# Mutating a nanobody against a ClpS domain

The target is an adaptor protein ClpS core domain-containing protein from the Bacteroidota/Chlorobiota group.

Target sequence: MSTEEKLQPGQDAVVLKEQSLVLFNDHENSFDFVIDVLCAVCNHNEEQAEQCAWITHYKGKCQIMSGSYEQLREKADLILDVGLTVEIQ

Starting nanobody, numbered sequentially along the chain: QVQLVESGGGLVQAGGSLRLSCAASGFTDDDYFMGWYRQAPGKEREFVAAIYWPSGRTYYADSVKGRFTISRDNAKNTVYLQMNSLKPEDTAVYYCAVIPRGGSMSDDEYDYWGQGTQVTVSS

Modelled complex:
């Protein structure tokens, strides 16, 4: 995500780095719960959420969103609060 | 207790077909993935195909897409792997797996694996 429209004399353009929210595998939370959280917080449809749950199991982790740090931090806090393990990378 | 019963392995010529089956018992709910992994000598075990039991959706490794088909019989808690257009590189021990998580299974249980069935594809 970049912000190019607001150039002013004496100011640098703000470039917003796109980052990734990554879900990590755990053995405590059921697949059904993980799928529900991804649908609710990350706007996944069920097929996307299932695929992420599978990839997380098989590869150990899965990118579940991309965006600015501020956008991702809000989502990450919600996900961490319900007991899943995520990082912004 | 959890049991996985595999069958269908064997020796086949390249270009041929085999059908594997795996029956699962001892599970108290259906919140799991079930499917197949394989391991060739000297290689790491790799994912082949799986079904998420509640939805019935299927997932495949890229190396088998279009050649292998996973299916199920819900009444028998059984998955099948139809393997077509077999290649020598498909030679491996094929393992049935059930992958539950959380409170749907025994407390600290992780993945459940069958004993494996040998598939050998000759040129």
């Amino acid at each position: 995500m970049s912000t190019e429209e607001k150039l002013q004399p004496g100011q640098d353009a703000v470039v917003l780095k796109e980052q990734s929210l990554v879900l990590f595998n755990d053995h405590e939370n059921s697949f059904d719960f993980v799928i529900d959280v991804l649908c609710a917080v990350c706007n996944h449809n069920e097929e996307q959420a299932e695929q992420c749950a599978w990839i997380t199991h098989y590869k150990g982790k899965c990118q579940i969103m991309s965006g600015s740090y501020e956008q991702l931090r809000e989502k990450a806090d919600l996900i961490l609060d319900v007991g899943l393990t995520v990082e912004i990378q | 207790q959890v049991q996985l019963v595999e069958s269908g392995g064997g020796l086949v010529q390249a270009g041929g077909s085999l059908r594997l089956s795996c029956a699962a018992s001892g599970f108290t709910d259906d919140d799991y993935f079930m499917g197949w992994y394989r391991q060739a000598p000297g290689k790491e075990r790799e994912f082949v195909a799986a079904i998420y039991w509640p939805s019935g959706r299927t997932y495949y490794a890229d190396s088998v897409k279009g050649r292998f088909t996973i299916s199920r019989d819900n009444a028998k808690n059984t998955v099948y792997l139809q393997m077509n257009s077999l290649k020598p590189e498909d030679t491996a021990v094929y393992y049935c797996a059930v992958i539950p998580r959380g409170g749907s299974m025994s407390d600290d249980e992780y993945d459940y694996w069958g004993q494996g069935t040998q598939v050998t594809v000759s040129s």

All structures and binding effects here are computed predictions, and none has been measured.

## Variant 1

In the nanobody's CDR3, Ser104 changes to Pro and Met105 to Tyr. Neither original residue has a steady contact with the target.

The variant ranks far lower, so the starting sequence remains the working design. The model finds no reliable binding arrangement, which leaves no contacts to explain the drop.

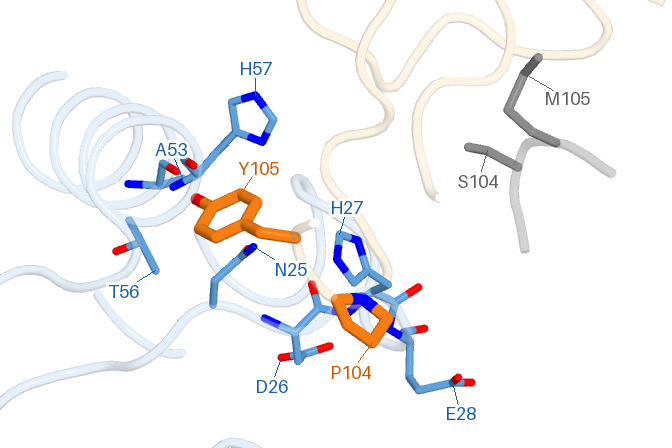
Met105 to Tyr and Ser104 to Pro, laid onto the earlier pose near target Asn25, His27 and His57, with old side chains gray, new ones orange and target residues blue. Each close-up shows one of several predicted models, with close polar atoms joined by dashes; the text counts only contacts that most of the models share.

## Variant 2

Met105 to Tyr is now paired with Tyr59 to Val in CDR2. Tyr59 hydrogen-bonds to target Glu50 and rests against Gln51 and Trp54.

By the model, this pair is much less likely to bind, and it is dropped. Its placement is uncertain. Valine has neither tyrosine's reach nor its hydroxyl, which may contribute.

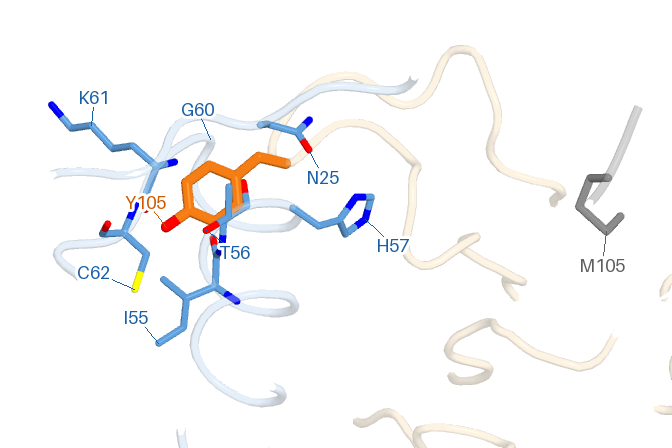
Met105 to Tyr, laid onto the earlier pose near target Asn25, Thr56 and His57.

## Variant 3

The mutations are Ser55 to Tyr in CDR2, and Arg101 to Asn, Gly102 to Leu and Tyr110 to Ile in CDR3. Ser55 hydrogen-bonds to target Glu50, and Arg101 to target His27 and His57. Tyr110 leans on target His27, while Gly102 only skirts that loop.

Computed binding falls sharply, and the working design stands. With several contacts disturbed and no dependable pose, the cause cannot be isolated.

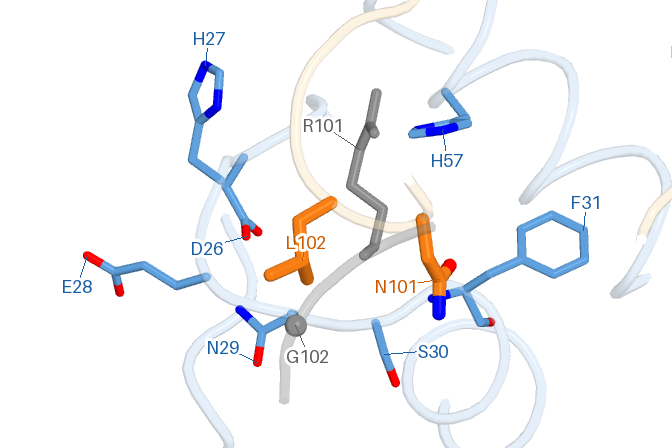
Arg101 to Asn and Gly102 to Leu beside target His27, Phe31 and His57.

## Variant 4

This variant takes Asp31 to Asn in CDR1, Tyr52 to Lys and Tyr59 to Gln in CDR2, and Gly102 to Asn. The nanobody's Asp31 hydrogen-bonds to the backbone of target Phe31 and Asp32. The tyrosines cover target Phe31, Ile35, Glu50, Gln51 and Trp54.

It ranks far lower and is discarded. The model cannot settle on a pose, perhaps because flexible polar chains replace rings that covered partly hydrophobic surface.

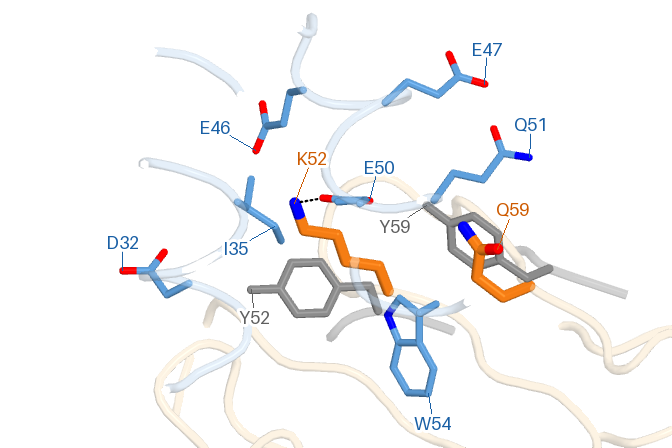
Tyr59 to Gln and Tyr52 to Lys near target Ile35, Glu50 and Trp54.

## Variant 5

Phe33 to Tyr in CDR1 joins Gly103 to Ser, Met105 to Tyr and Asp107 to Ser in CDR3. Phe33 touches target Phe31 and Trp54, while the other three have no lasting contacts.

The modelled interaction gets stronger, and this becomes the working design. The pose shifts. Tyr33 keeps its aromatic neighbours and adds a hydrogen bond to target Glu50, and Ser103 pairs backbone to backbone with target Phe31.

Tyr105 settles among target Asn25, Asn29, Phe31, Val34 and Thr56 and hydrogen-bonds to the Phe24 backbone. A ring with a polar tip suits such a mixed pocket. Yet the same mutation appears in variants 1 and 2, so any benefit seems to depend on its companions.

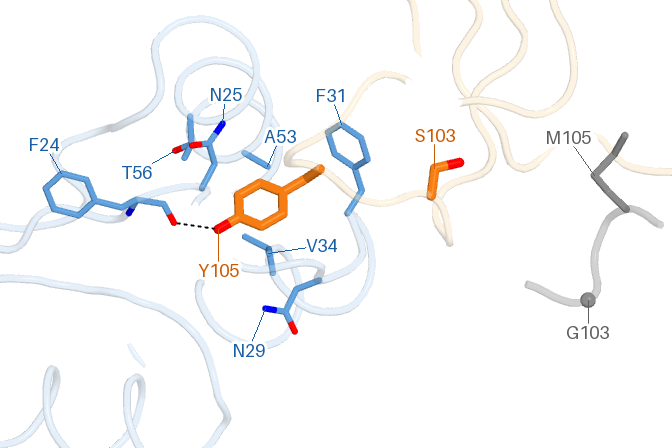
Met105 to Tyr and Gly103 to Ser near target Phe24, Phe31 and Val34, with the old binder laid onto the new pose.

## Variant 6

The mutations are Arg57 to Met, Tyr59 to Phe, Tyr105 to Arg and Ser107 to Thr. Arg57, in CDR2, forms salt bridges with target Glu46 and Glu50. Tyr59 also bonds to that Glu50, Tyr105 fills its pocket, and Ser107 grazes target His57.

Computed binding goes down, so none is kept. Met57 and Phe59 still touch the target helix but lose their polar bonds. Arg105 gains a salt bridge to target Asp26 while giving up Phe24, Val34 and Thr56. The new charge pair apparently cannot cover these losses.

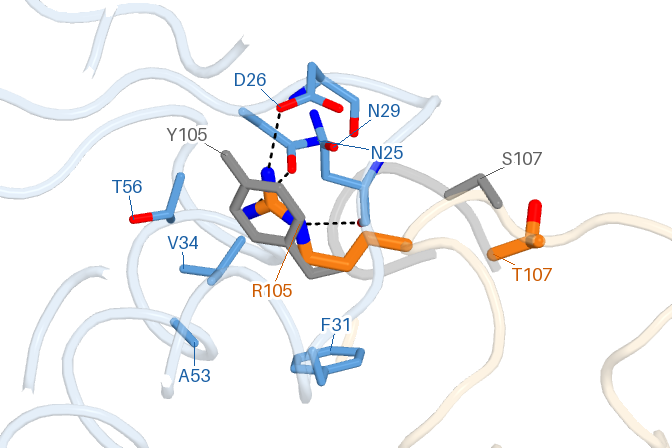
Tyr105 to Arg and Ser107 to Thr near target Asp26, Phe31 and Val34.

## Variant 7

In CDR3, Gly102 changes to Arg and Ser106 to Gly. Gly102 brushes target Ser30 and Asp32. Ser106 touches target Asn25 and hydrogen-bonds to the His27 backbone.

This variant ranks higher and takes over as the working design. Gly106 uses its backbone to bond with target Asp26 and His27, suggesting that having no side chain lets the loops approach closely. Arg102 makes little contact, though its charge may suit this acidic target.

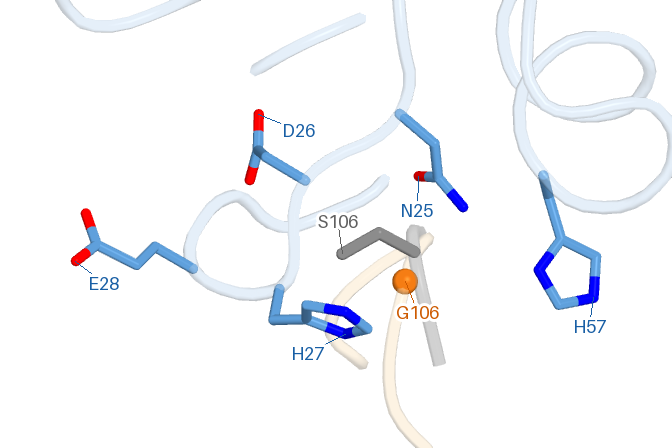
Ser106 to Gly beside target Asn25, Asp26 and His27.

## Variant 8

Tyr59 to Pro comes with Gly106 to Val. Tyr59 spans target Glu50, Gln51 and Trp54, and Gly106 bonds to target Asp26 and His27.

The modelled interaction gets much weaker, and both mutations are dropped. Pro59 reaches only target Trp54. Val106 presses against the target loop without glycine's hydrogen bonds, so its branched side chain probably holds the backbones apart.

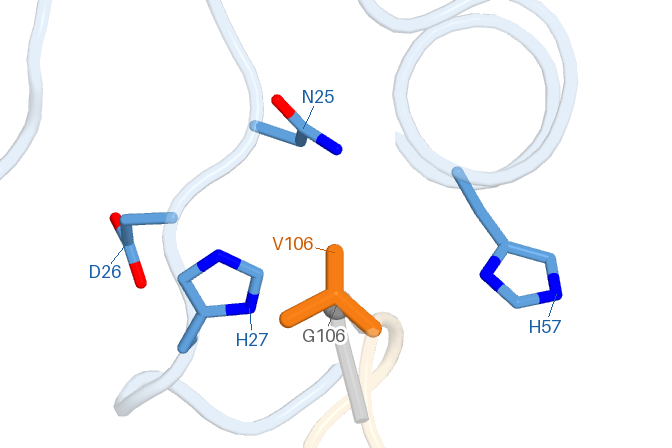
Gly106 to Val beside target Asn25, Asp26 and His27.

## Variant 9

Both mutations lie in CDR2: Ala50 to Leu and Tyr59 to Met. Each original residue touches target Trp54, and Tyr59 also bonds to target Glu50.

Computed binding drops steeply, leaving the working design unchanged. Leu50 finds no new partner, and Met59 keeps target Gln51 and Trp54 but loses Glu50. Hydrophobic bulk seems a poor substitute for a ring that also donates a hydrogen bond.

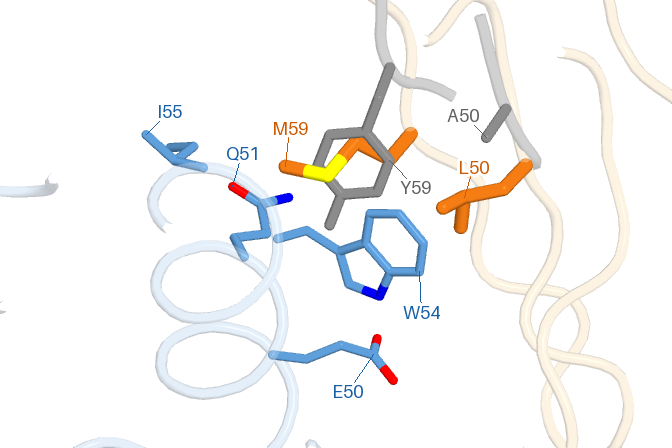
Tyr59 to Met and Ala50 to Leu near target Glu50, Gln51 and Trp54.

## Variant 10

Arg101 changes to Lys and Gly106 to Ser. In the current pose, Arg101 forms salt bridges with target Asp32 and Glu46, lies against Phe31 and Ile35, and bonds to the Phe31 and Asp32 backbone. Gly106 holds the target loop at Asp26 and His27.

The variant is far less likely to bind, by the model, and is set aside. Lys101 keeps the backbone bonds but neither salt bridge, so arginine's longer, forked side chain may matter beyond its charge. Ser106 also loses the bond to target His27.

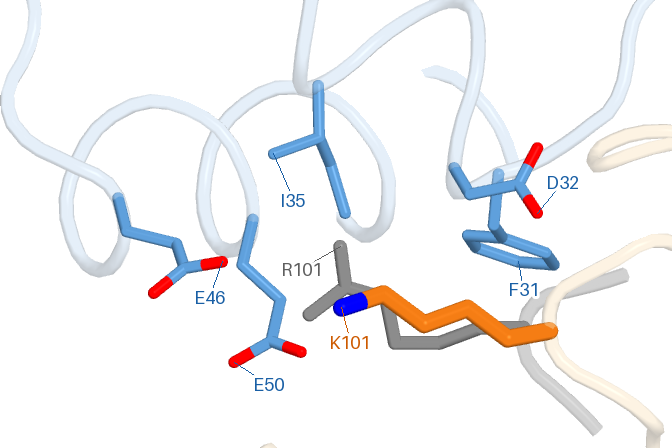
Arg101 to Lys near target Asp32, Ile35 and Glu46.

## Variant 11

Here Tyr52 changes to Glu and Arg101 to Phe. Tyr52 rests on target Glu50, while Arg101 bridges target Asp32 and Glu46.

It ranks lower and is not kept. Phe101 preserves the backbone bonds and hydrophobic contacts but cannot form salt bridges. Glu52 puts a negative charge beside target Glu50, and Tyr33 loses its bond to that side chain. Both mutations probably worsen the match to this acidic patch.

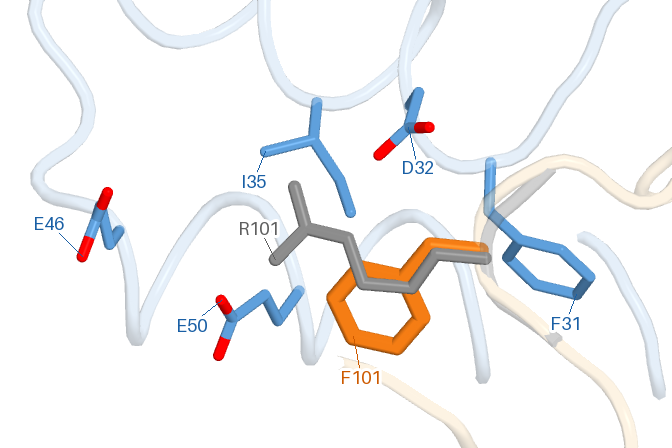
Arg101 to Phe near target Phe31, Ile35 and Glu46.

## Variant 12

Ser103 to Gly accompanies Tyr105 to Ser. Ser103 has a backbone bond with target Phe31, and Tyr105 occupies the pocket lined by target Phe31, Val34, Ala53 and Thr56.

Computed binding goes down by a wide margin, so the working design stays. Gly103 loses its bond, and Ser105 touches only target Phe31. A largely emptied pocket is a likely cause.

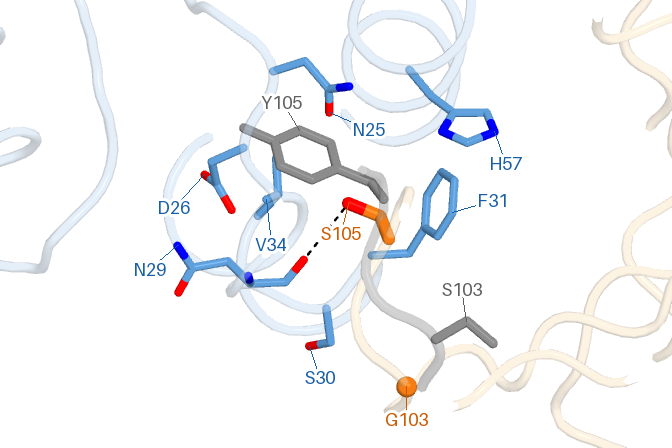
Tyr105 to Ser and Ser103 to Gly near target Asn29, Phe31 and Val34.

## Variant 13

The mutations are Arg102 to Phe and Gly106 to Lys. Arg102 only skims target Ser30 and Asp32, while Gly106 bonds to target Asp26 and His27.

This pair ranks far lower and is discarded. Phe102 remains peripheral. Lys106 bonds to the target Asp26 backbone, but glycine's bonding pattern is gone and Ile99 loses target Phe31 and Trp54. A side chain at 106 may displace CDR3.

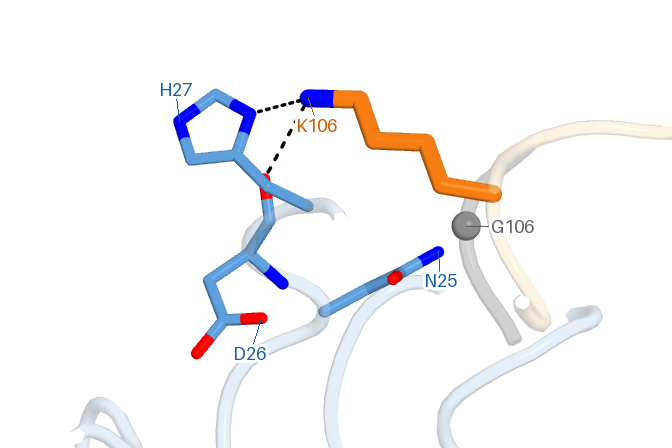
Gly106 to Lys beside target Asn25, Asp26 and His27.

## Variant 14

Tyr52 to His is combined with Ser104 to Pro. Tyr52 lies against target Glu50, and Ser104 now hydrogen-bonds to the target His27 backbone.

By the model, the variant is more likely to bind, and it becomes the working design. Pro104 rests against target Glu28. His52 makes little contact, while nearby Arg57 forms salt bridges with target Glu46 and Glu50.

Proline may stiffen CDR3 in a useful shape, although the two mutations cannot be separated. Variant 1 also carried Pro104, so its value probably depends on the surrounding sequence.

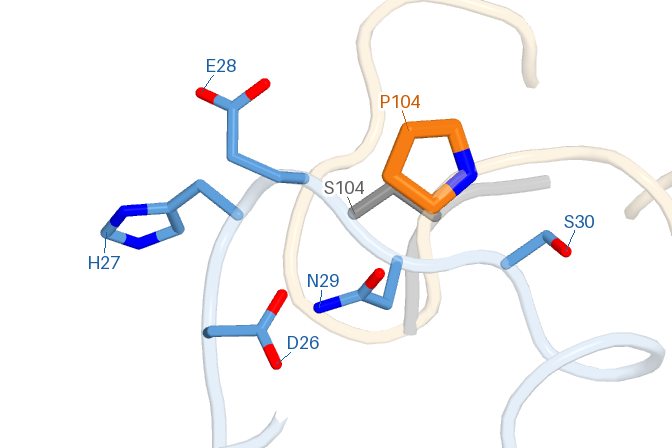
Ser104 to Pro beside target His27, Glu28 and Asn29.

## Variant 15

This variant takes Ala50 to Met, Arg57 to Tyr, Tyr59 to Gln and Ile99 to Val. Ala50 touches target Trp54, and Ile99 touches target Phe31. Arg57 and Tyr59 both bond to target Glu50, with Arg57 also reaching Glu46.

The modelled interaction weakens greatly, and none carries forward. Met50 and Val99 keep their partners, but Tyr57, Gln59 and the unchanged Tyr33 make no bond to target Glu50. His52 gains one, apparently too little to replace that network.

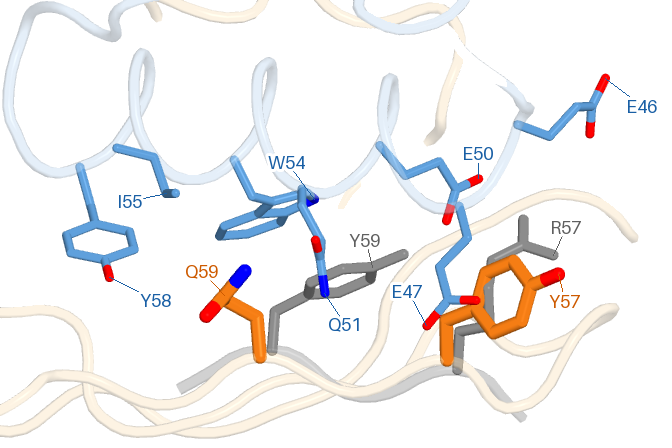
Tyr59 to Gln and Arg57 to Tyr near target Glu46, Glu50 and Trp54.

## Variant 16

The mutations are His52 to Tyr, Arg102 to Gly, Ser103 to Gly and Gly106 to Asp. His52 and Arg102 make only glancing contacts. Ser103 and Gly106 have backbone bonds with target Phe31 and Asp26, respectively.

Computed binding falls a long way, and the working design holds. Both backbone bonds disappear, as does Pro104's contact with target Glu28, although Asp106 bonds to target Asn25. Adjacent glycines may loosen CDR3, and added negative charge probably suits this acidic loop poorly.

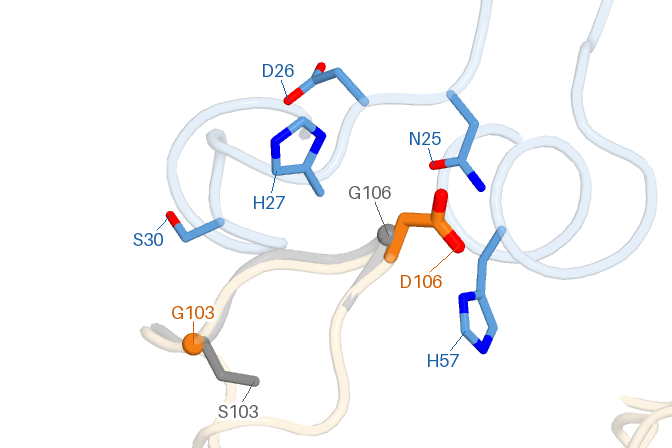
Gly106 to Asp and Ser103 to Gly near target Asn25, Asp26 and Ser30.

## Variant 17

Ser55 changes to Gly and Tyr59 to Val. Ser55 no longer has a steady target contact, whereas Tyr59 still spans target Glu50, Gln51 and Trp54.

The variant ranks lower and is dropped. Gly55 stays clear of the target, and Val59 retains only target Trp54. Losing the tyrosine is the likelier cause, though glycine could also loosen CDR2.

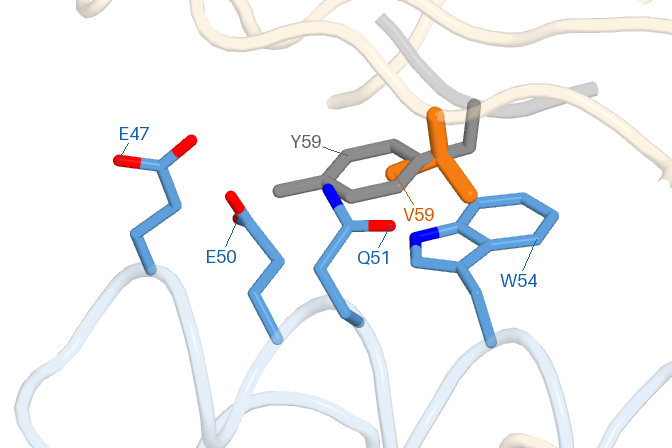
Tyr59 to Val near target Glu50, Gln51 and Trp54.

## Variant 18

Tyr33 to His comes with Tyr105 to Gly. Tyr33 touches target Phe31 and Trp54 and bonds to Glu50, while Tyr105 fills the neighbouring pocket.

The modelled interaction gets far weaker, so neither is kept. His33 preserves the bond to target Glu50 but loses Phe31. Gly105 leaves the pocket vacant, which, as in variant 12, probably explains much of the loss.

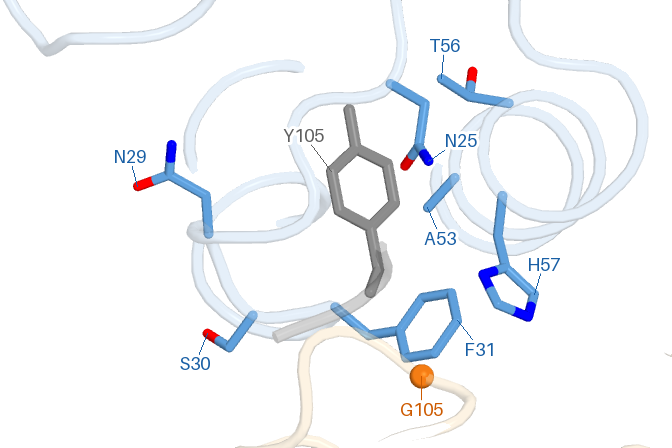
Tyr105 to Gly near target Phe31, Ala53 and Thr56.

## Variant 19

His52 changes to Tyr and Pro104 to Arg. His52 grazes target Glu50, and Pro104 rests on target Glu28.

Computed binding goes down, and the working design is retained. Tyr52 lies against target Glu50, and Arg104 spreads over target His27, Glu28 and Asn29 without a salt bridge. These added contacts do not explain the decline, but losing proline's rigidity might.

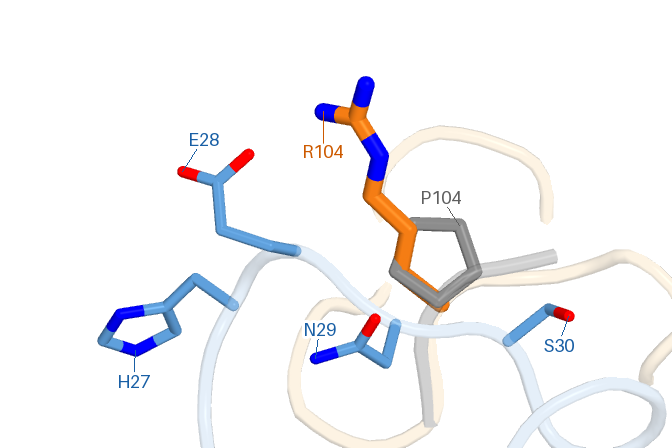
Pro104 to Arg beside target His27, Glu28 and Asn29.

## What the predictions favor for this target

The best design is variant 14, which ranks far above the start and has a confidently predicted interface. It carries Tyr33, His52, Arg102, Ser103, Pro104, Tyr105, Gly106 and Ser107.

Final sequence: QVQLVESGGGLVQAGGSLRLSCAASGFTDDDYYMGWYRQAPGKEREFVAAIHWPSGRTYYADSVKGRFTISRDNAKNTVYLQMNSLKPEDTAVYYCAVIPRRSPYGSDEYDYWGQGTQVTVSS

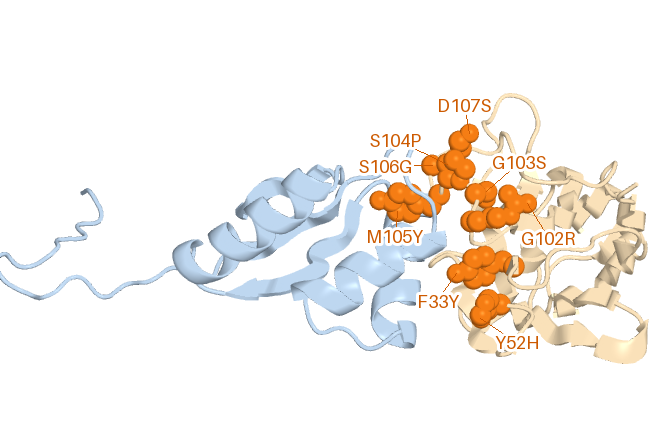
The final complex, with the target pale blue, the nanobody pale orange and the side chains that differ from the start as orange spheres.

Because mutations always come in groups, preferences at single positions are inferences. In CDR3, the predictions favor tyrosine at 105, with its ring among target Phe31, Val34, Ala53 and Thr56 and its hydroxyl at the Phe24 backbone. Around it they favor a loop that bonds through its backbone: Ser103 to target Phe31 and Gly106 to target Asp26, with Pro104 possibly steadying the shape.

At target Glu46 and Glu50, they favor positive charge and hydrogen-bond donors. Arg57 and Arg101 supply the salt bridges, while Tyr33 and Tyr59 bond to Glu50 and cover Trp54. The nanobody's Phe47, Ala50 and Ile99 add hydrophobic contact around target Trp54, Tyr58 and Phe31. Its framework residues Tyr37 and Asp62 pair with target His57 and Lys59.

The predictions argue against replacing Tyr59 or Tyr105, exchanging Arg101 even for lysine, adding a side chain at 106, or placing acidic residues beside the target's own.